# Replacements in a helical minibinder against an archaeal epsilon subunit

The surface covered by the starting binder ran from the target's N-terminal segment, across a loop, to a helix bearing leucine and methionine beside a cluster of basic side chains. The target was subunit epsilon of the acetyl-CoA decarbonylase/synthase complex from Methanocaldococcus jannaschii.

Target sequence: MDERFIAYIPTAGSNVAHAEITSPTLVKMMIRRAKKPILILGENLEENEKELISKLIEKFNLKTIKTPEEMNLMAIMKYLASSDYDLALFTGITYYYLAQAATHLKQFSNVVTISIDKYYQPNTLYSFPNLSKEEYLDYLRKLLEG

Starting minibinder, 69 residues: SKEEKLKKLRKQFLELFKEYEEKLEEALDLYENKGDTKEQFDAAVDAILKEYEKKRRKLMKKYLAVLAQ

Predicted structure:
């Protein structure tokens, strides 16, 4: 069994700031429980990934902000921290920029943060594990099931 | 040995997570496709999460005890 795909299991000396590994089932559950979910959408997506993300937005009727096109990432974090959004999903953003922004949001709000990207993001509360391109497409398709 | 105990415990973490996902998939299906209300869905998920957190805490205590050996 590939441990990448299962909830984080601590190792000696692990930093407590590590995002908990999540899955499509858990993400769907969190979206359906949220009162006001939002998707923060970066530019680092391939066309087939963008197509599935568009279907995800439609399926869950997600409010979306494109970064940096509509608003830079740190401005979005400040906006979310003073808003009534309770769940923020992130994809298509380089992990370094998201790590800084997610740390800020965690410090100043109770917004639940989830990275739904193919690269693990330790600074959100939840993140997908590192995924190949094909594994990521499969994860996105699983989010659309049901 | 310590390594064998840790390996068994990591497998138990993985099995617990799979059980948790299966219960959540059932709750989602009932809500999305079979007429459960939002209140029924939220109650089901709360119960599933509470049970998972309890079992995970017990496994975590065992895991940390083995690490300290």
């Amino acid at each position: 069994m590939d441990e990448r795909f299962i909830a984080y299991i601590p190792t000696a000396g692990s930093n407590v700031a590590h995002a908990e590994i999540t899955s499509p089932t858990l993400v769907k559950m969190m979206i359906r429980r949220a009162k006001k979910p939002i998707l923060i959408l970066g530019e680092n997506l391939e066309e087939n990934e963008k197509e599935l993300i568009s279907k995800l937005i439609e399926k869950f009727n997600l409010k979306t902000i494109k970064t940096p096109e509509e608003m830079n990432l740190m401005a979005i974090m400040k906006y979310l921290a003073s808003s009534d959004y309770d769940l923020a999903l992130f994809t298509g953003i380089t992990y370094y920029y998201l790590a800084q922004a997610a740390t800020h949001l965690k410090q100043f709000s109770n917004v639940v943060t989830i990275s739904i990207d193919k690269y693990y993001q330790p600074n959100t509360l939840y993140s997908f594990p590192n995924l190949s391109k094909e594994e990521y497409l499969d994860y996105l398709r699983k989010l659309l099931e049901g | 040995s310590k390594e064998e105990k840790l390996k068994k415990l990591r497998k138990q973490f993985l099995e617990l997570f799979k059980e948790y996902e299966e219960k959540l998939e059932e709750a989602l299906d009932l809500y999305e496709n079979k007429g459960d209300t939002k209140e029924q869905f939220d109650a089901a998920v709360d119960a599933i999460l509470k049970e998972y957190e309890k079992k995970r805490r017990k496994l975590m205590k065992k895991y940390l005890a083995v690490l300290a050996q």

The binder's first helix reached from target Met1 to target Arg32, while its second met target Met29 and Arg33 at one end and target Ile9 and Pro10 at the other. All structures and binding effects were computed with a model rather than measured.

Each trial was built on the best design so far, called the template. Residues belong to the binder unless marked as the target's.

## Trial 1

The variant with Ser1Gly, Phe13Leu, Leu14Trp and Glu22Ala was predicted to bind about as well as the starting design, which remained the template. In the first helix, Leu14 had rested on target Met1, and the larger tryptophan also reached target Asp2 and Phe5. Leu13 only grazed target Ile9, where phenylalanine had packed. Positions 1 and 22 made no lasting contact.

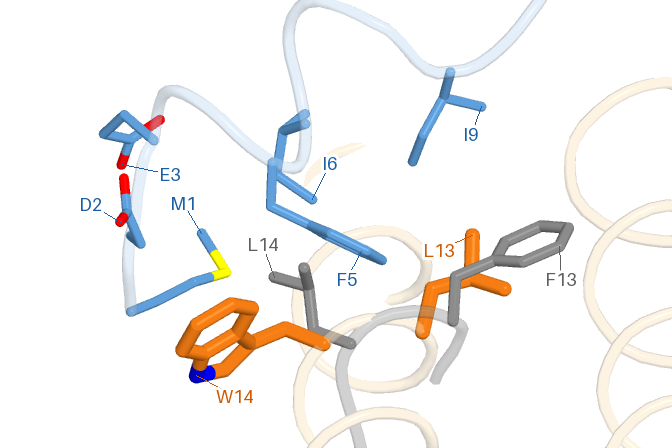
Leu14Trp and Phe13Leu beside target Met1, Asp2, Phe5 and Ile9, with old side chains gray, new ones orange and target residues blue. Each close-up shows one of several predicted models, with close polar atoms joined by dashes; the description keeps to bonds found in a majority of the models.

## Trial 2

Predicted affinity following Leu14Trp and Leu67Glu turned out higher, and this variant became the template. The broad indole of Trp14 again covered target Met1, Asp2 and Phe5. At the end of the second helix, Leu67 had only brushed target Ala12, whereas glutamate hydrogen-bonded to that residue's backbone and lay against target Thr11. Either replacement could have supplied the gain.

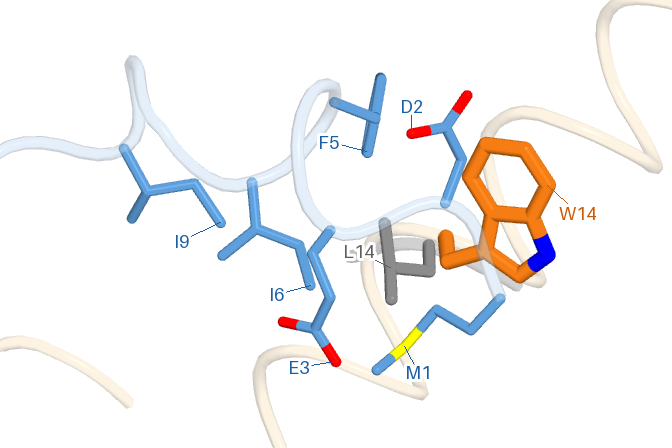
Leu14Trp with target Met1, Asp2 and Phe5.

## Trial 3

Arg10Gln with Glu25Lys gave a loss in predicted affinity, and neither was kept. Gln10 retained arginine's contact with target Ile6 and added target Ile9. Farther along the first helix, Glu25 had hydrogen-bonded to target Thr25 and formed a salt bridge with target Lys28. Lysine merely packed against the threonine. The lost polar contacts were a plausible cost, although the charge reversal was not tested alone.

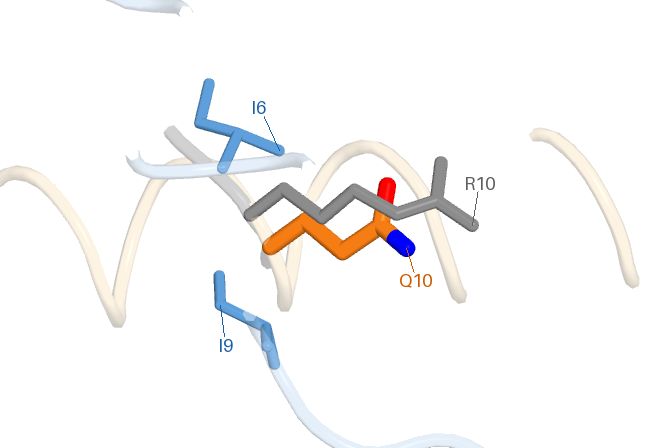
Arg10Gln with target Ile6 and Ile9.

## Trial 4

According to the model, Trp14Arg, Glu25Tyr, Lys38Glu and Val45Gln likely diminished binding greatly, so the template stood. The variant could not be placed reliably, leaving its contacts unknown. Trp14 had covered the target's N-terminus, and Val45 in the second helix had sat against target Met29 and Arg33. Polar replacements may have disturbed that packing, but no single cause could be assigned.

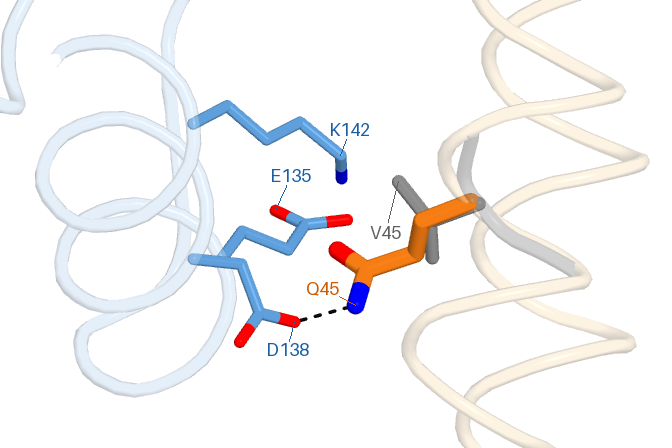
Val45Gln, with the old binder overlaid on the new pose and target Glu135, Asp138 and Lys142 drawn.

## Trial 5

Under Arg10Gln, Phe13Leu, Leu49Gln and Leu64His, the modelled interface became slightly stronger, and all four entered the template. Gln10 added contact with target Ile9, while position 13 shifted from that residue to target Phe5. In the second helix, Gln49 came just within reach of target Met29 and Arg33. His64 settled against target Thr11 and Ala12, on a loop that leucine had only skimmed. Their contributions could not be separated.

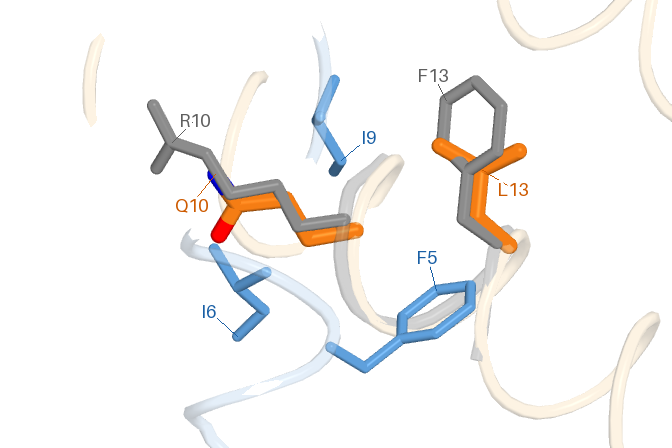
Arg10Gln and Phe13Leu with target Phe5, Ile6 and Ile9.

## Trial 6

The model indicated that Lys11Gln and Glu25Lys left the interface about as strong as before, and the template was retained. Position 11 met target Met1 either way. Lys25 again gave up the hydrogen bond to target Thr25 and the bridge to target Lys28. This time Glu32 paired with that lysine and Lys7 with target Glu3, which may have compensated.

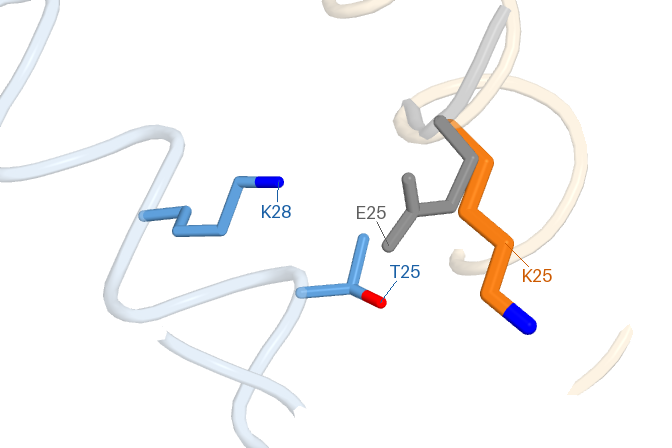
Glu25Lys with target Thr25 and Lys28.

## Trial 7

Against the template, the variant with Phe17Lys and Glu21Asn was predicted to bind far more weakly, and it was dropped. Phe17, midway along the first helix, had packed against target Phe5, Ser23 and Leu26. Lysine exchanged this for a hydrogen bond to the backbone of target Ile21. Asn21 preserved the hydrogen bond to target Ser23 but lost contact with target Thr25. Thinning the packing on adjacent turns together may have caused the loss.

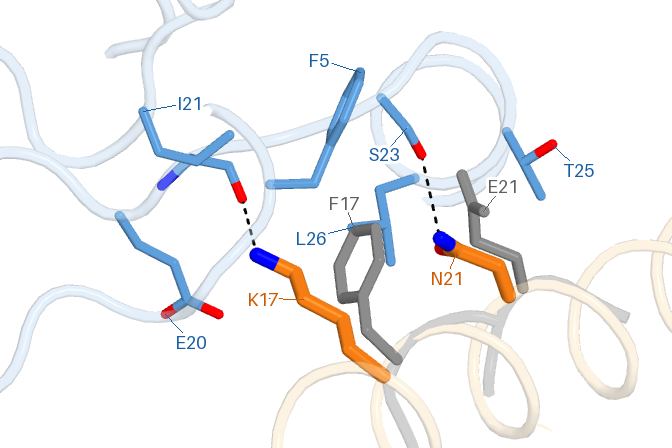
Phe17Lys and Glu21Asn with target Phe5, Ile21, Ser23, Thr25 and Leu26.

## Trial 8

Computed affinity after Leu13Tyr, Asn33Leu, Val45Gln and Glu67Thr came out far lower, and none was carried forward. No dependable pose emerged. In the template, Leu13 had contacted target Phe5 and Val45 had contacted target Met29 and Arg33, while the other two positions were marginal. Val45Gln also appeared in trial 4, suggesting that the site preferred a nonpolar side chain, though other replacements accompanied it both times.

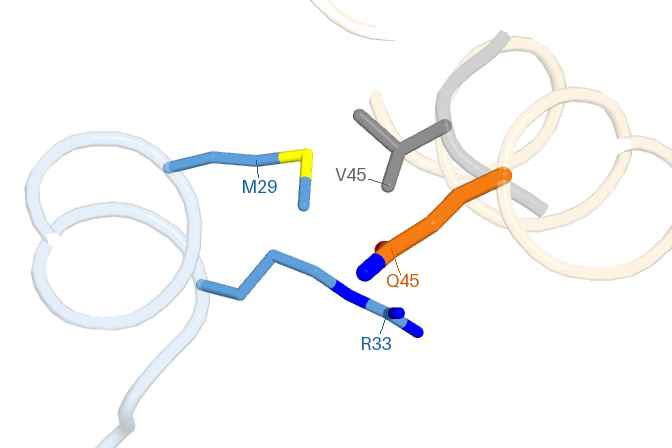
Val45Gln with target Met29 and Arg33.

## Trial 9

Arg56Leu brought a slight gain in predicted affinity and joined the template. This second-helix position went from grazing target Pro10 to grazing target Ile9. Nearby, Leu13 moved from target Phe5 to target Ile9, which Tyr63 ceased to contact. Leucine may have suited these nonpolar surroundings better than a charged side chain, but the contacts offered no clear explanation.

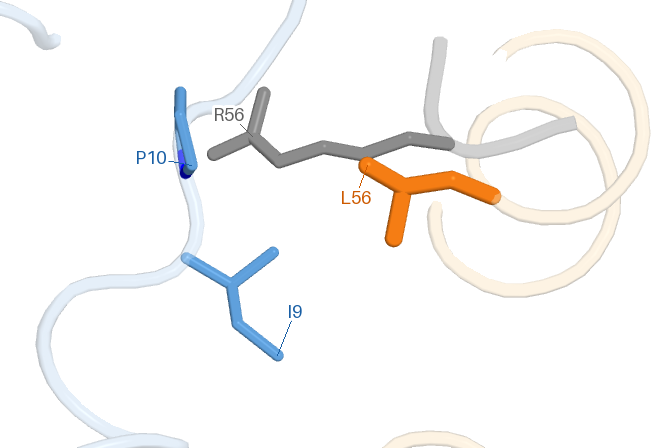
Arg56Leu with target Ile9 and Pro10.

## Trial 10

By the model's account, Gln10Arg, Lys11Gln, Trp14Leu and Phe17Tyr likely had little net effect on binding, and the template stayed. Leu14 kept target Asp2 and Phe5 but lost target Met1 and Ile6, and Gln11 remained peripheral. Arg10 formed a salt bridge with target Glu3, while Tyr17 preserved the ring's packing and added a hydrogen bond to target Ser23. These additions may have offset the smaller side chain at position 14.

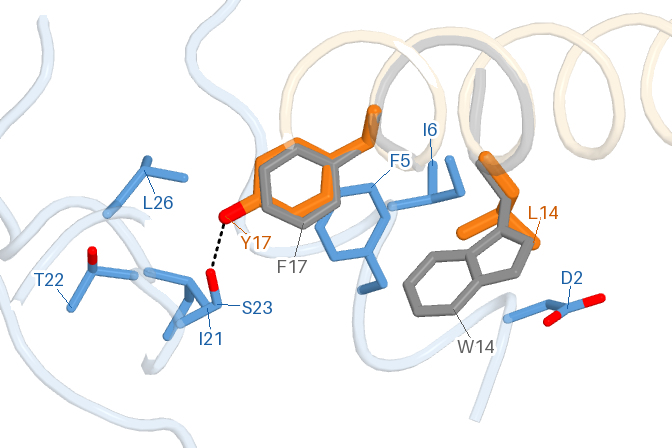
Phe17Tyr and Trp14Leu with target Asp2, Phe5, Ser23 and Leu26.

## Trial 11

With Trp14Val, Glu21Tyr, Leu28Glu and Gln49Phe, the predicted interface became far weaker, and the variant was set aside. Its placement was too uncertain to interpret. The replacements removed the indole over the target's N-terminus and the carboxylate bonded to target Ser23. They also put a charge where Leu28 had lain against target Lys28, Met29 and Arg32. Any of these changes could have contributed.

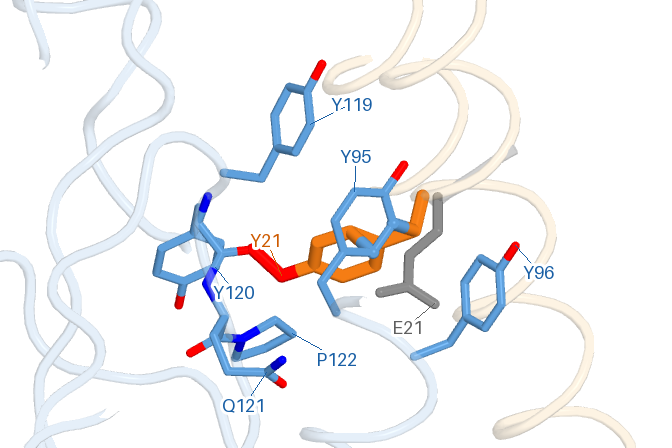
Glu21Tyr, with the old binder overlaid on the new pose and target Tyr95, Tyr96, Tyr119 and Tyr120 drawn.

## Trial 12

In the model, Lys11Gln and Lys58Ala left binding essentially intact, and neither was adopted. Gln11 rested more fully on target Met1 than lysine had, and position 58 had no persistent contact in either form. The extra packing at the edge of the site apparently mattered little.

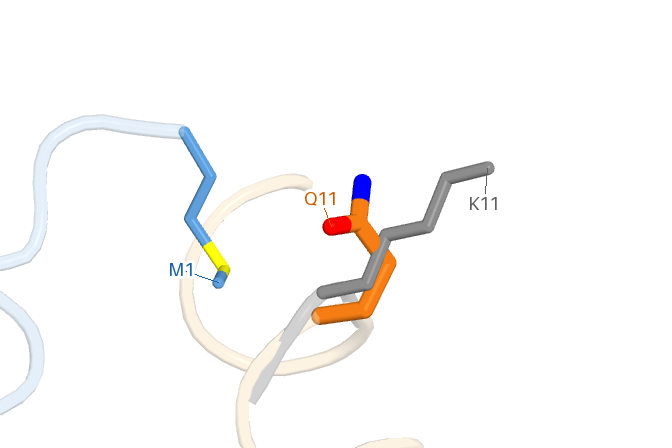
Lys11Gln with target Met1.

## Trial 13

The variant carrying Lys11Trp, Leu13Met, Leu28Tyr and Phe41Asp was expected to bind far more weakly than the template and was discarded. The model found no trustworthy arrangement for it. Leu28 and Phe41, one from each helix, had both covered target Met29 and Arg32. A bulkier ring at one position and a short acid at the other may have disrupted this shared patch, although the other two replacements could not be excluded.

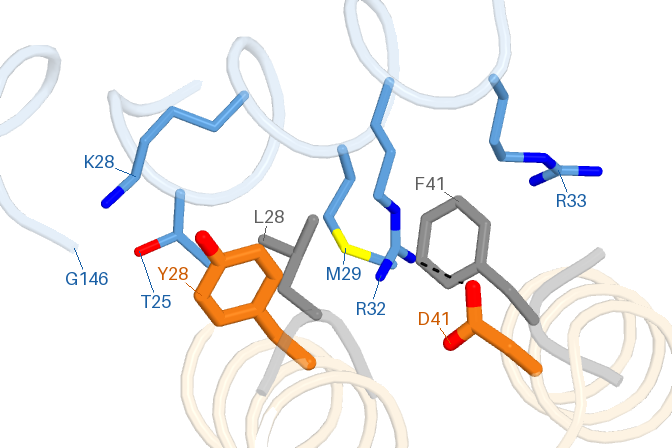
Leu28Tyr and Phe41Asp with target Lys28, Met29, Arg32 and Arg33.

## Trial 14

Following Lys5Arg, Leu24Gly, Lys50Ala and Glu53Lys, predicted affinity was slightly higher, and all four passed into the template. Glu53 in the second helix had made no stable contact, whereas lysine formed a salt bridge with target Glu20 and a hydrogen bond to target Tyr126. Gly24 surrendered most of leucine's packing against target Thr25, Leu26 and Met29, but Tyr20 gained the methionine and Glu21 the leucine. Positions 5 and 50 stayed outside the interface. The new contacts may have outweighed those lost.

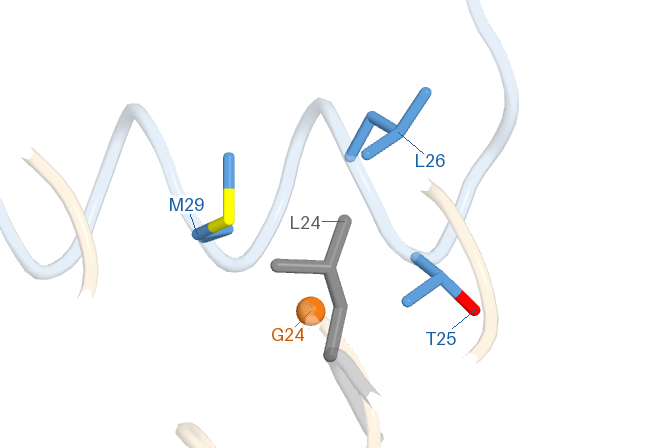
Leu24Gly with target Thr25, Leu26 and Met29.

## Trial 15

Lys11Glu, Phe17Lys, Lys53Glu and His64Leu yielded approximate parity in predicted affinity, leaving the template in place. Lys17 lost the aromatic packing but bonded to the backbone of target Ile21 and took over the bridge to target Glu20 that position 53 gave up. Tyr52 also hydrogen-bonded to that glutamate. Glu11 lay against target Met1, and Leu64 lost histidine's backbone bond to target Pro10. Lys17 had lacked this bridge in trial 7, which might partly explain the different outcomes.

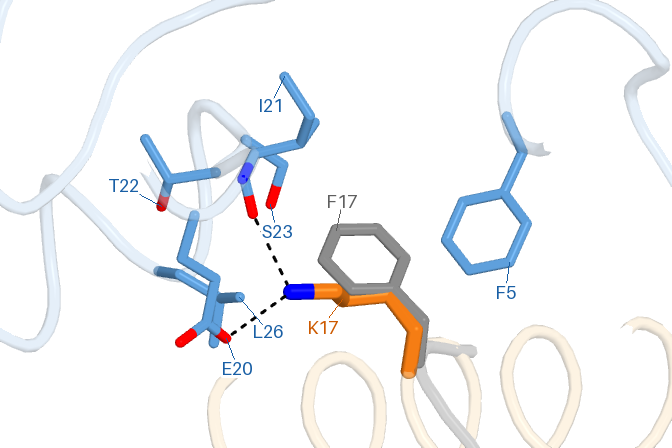
Phe17Lys with target Phe5, Glu20, Ile21 and Leu26.

## Trial 16

Judging from the model, Leu28Glu likely diminished binding by a large margin, and it was not kept. Leucine, late in the first helix, had packed against target Lys28, Met29 and Arg32. Glutamate held only the arginine, albeit with a new salt bridge. This isolated replacement suggested that covering the methionine and the aliphatic stems of the basic residues was worth more here than matching their charge.

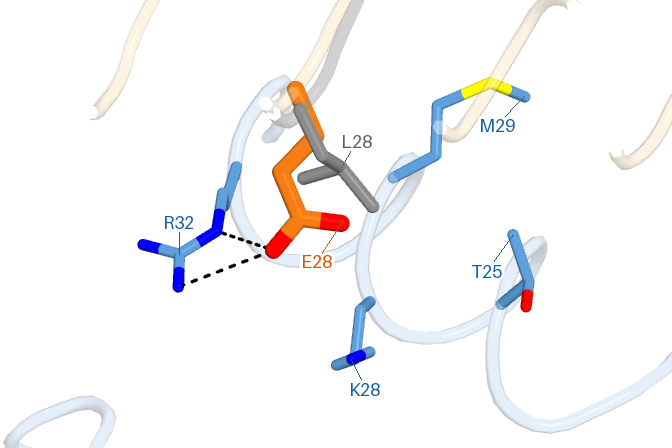
Leu28Glu with target Lys28, Met29 and Arg32.

## Trial 17

Under Lys11Trp, Trp14Tyr, Asp46Tyr and Tyr52Lys, the computed interface became much weaker, so the template held. Trp11 leaned on target Met1, but Tyr14 retained only target Asp2, and Tyr46 lost aspartate's salt bridge to target Arg33. Lys52 paired with target Glu20, which tyrosine had scarcely reached, and contacted target Leu26 as Phe17 and Tyr20 left it. The lost bridge and aromatic packing were both plausible causes.

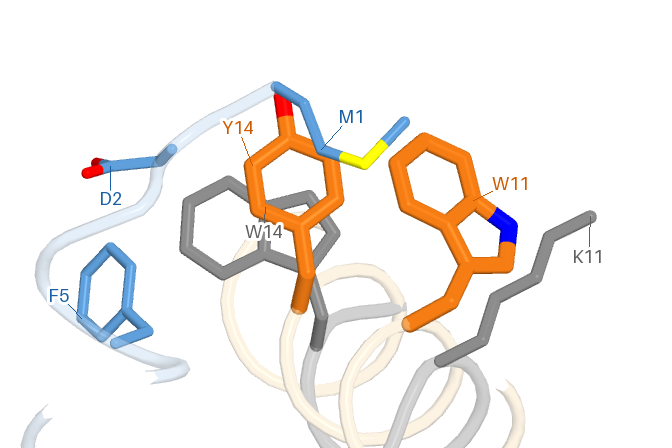
Trp14Tyr and Lys11Trp with target Met1, Asp2 and Phe5.

## Trial 18

The model suggested that Asp42Gln left the interface about equally strong, and the template kept aspartate. Early in the second helix, Asp42 had formed a salt bridge with target Arg33. Glutamine still packed against that arginine and hydrogen-bonded to its backbone instead. The charge seemed dispensable, perhaps because Asp46 also paired with the arginine.

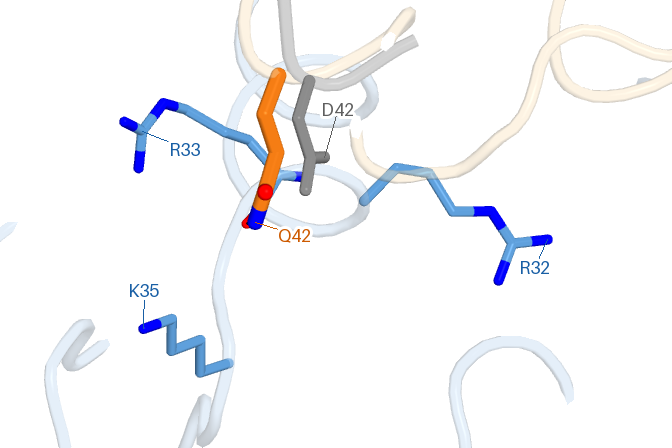
Asp42Gln with target Arg32, Arg33 and Lys35.

## Trial 19

The variant with Gln10Lys and Phe41Tyr was predicted to bind much like the template and did not replace it. Lys10 kept target Ile6 and added target Met1. Tyr41 preserved phenylalanine's packing against target Met29, Arg32 and Arg33 and hydrogen-bonded to the methionine's backbone. Retaining the ring probably made the replacement tolerable.

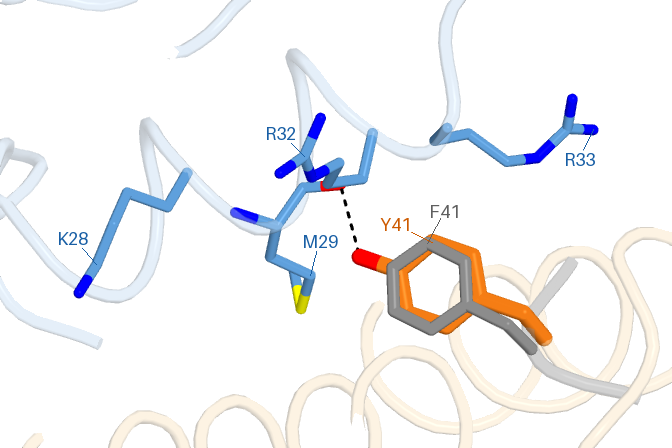
Phe41Tyr with target Met29, Arg32 and Arg33.

## The final design and what the predictions favored

The best design was the template established in trial 14, predicted to bind far better than the start. It carried Lys5Arg, Arg10Gln, Phe13Leu, Leu14Trp, Leu24Gly, Leu49Gln, Lys50Ala, Glu53Lys, Arg56Leu, Leu64His and Leu67Glu.

Final sequence: SKEERLKKLQKQLWELFKEYEEKGEEALDLYENKGDTKEQFDAAVDAIQAEYKKKLRKLMKKYHAVEAQ

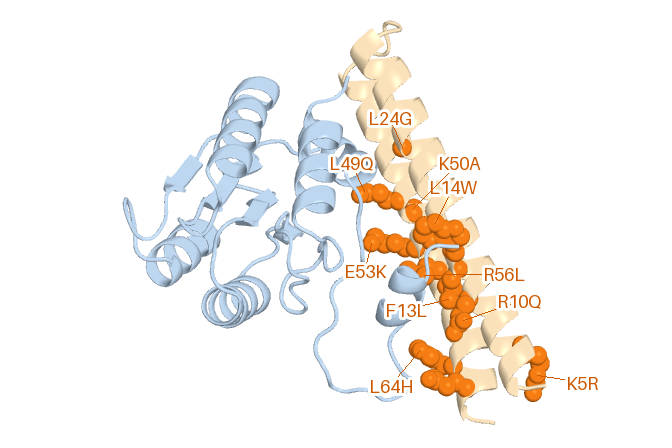
The final complex, with the target pale blue, the binder pale orange and side chains that differ from the start as orange spheres.

The predictions favored nonpolar cover around target Met29, with leucine at binder position 28, an aromatic ring at 41 and valine at 45. Only Leu28 was tested alone. Polar partners bordered this patch: Glu21 for target Ser23, Glu25 for target Thr25, Glu32 for target Arg32, and Asp46 with either aspartate or glutamine at 42 for target Arg33.

Elsewhere, the favored design covered the target's N-terminal segment with Trp14 and target Phe5 and Leu26 with Phe17, although leucine and tyrosine, respectively, were tolerated in one combination. Lys53 met target Glu20, a role that Lys17 filled in another variant. Along the target loop from Ile9 to Ala12, leucine was slightly preferred to arginine at binder position 56, and His64 and Glu67 supplied hydrogen bonds to the backbone.

The predictions argued most clearly against glutamate at binder position 28, despite the basic residues around it. Less directly, they disfavored aspartate at 41, glutamine at 45, tyrosine at 46 and the loss of packing at 17 and 21 together.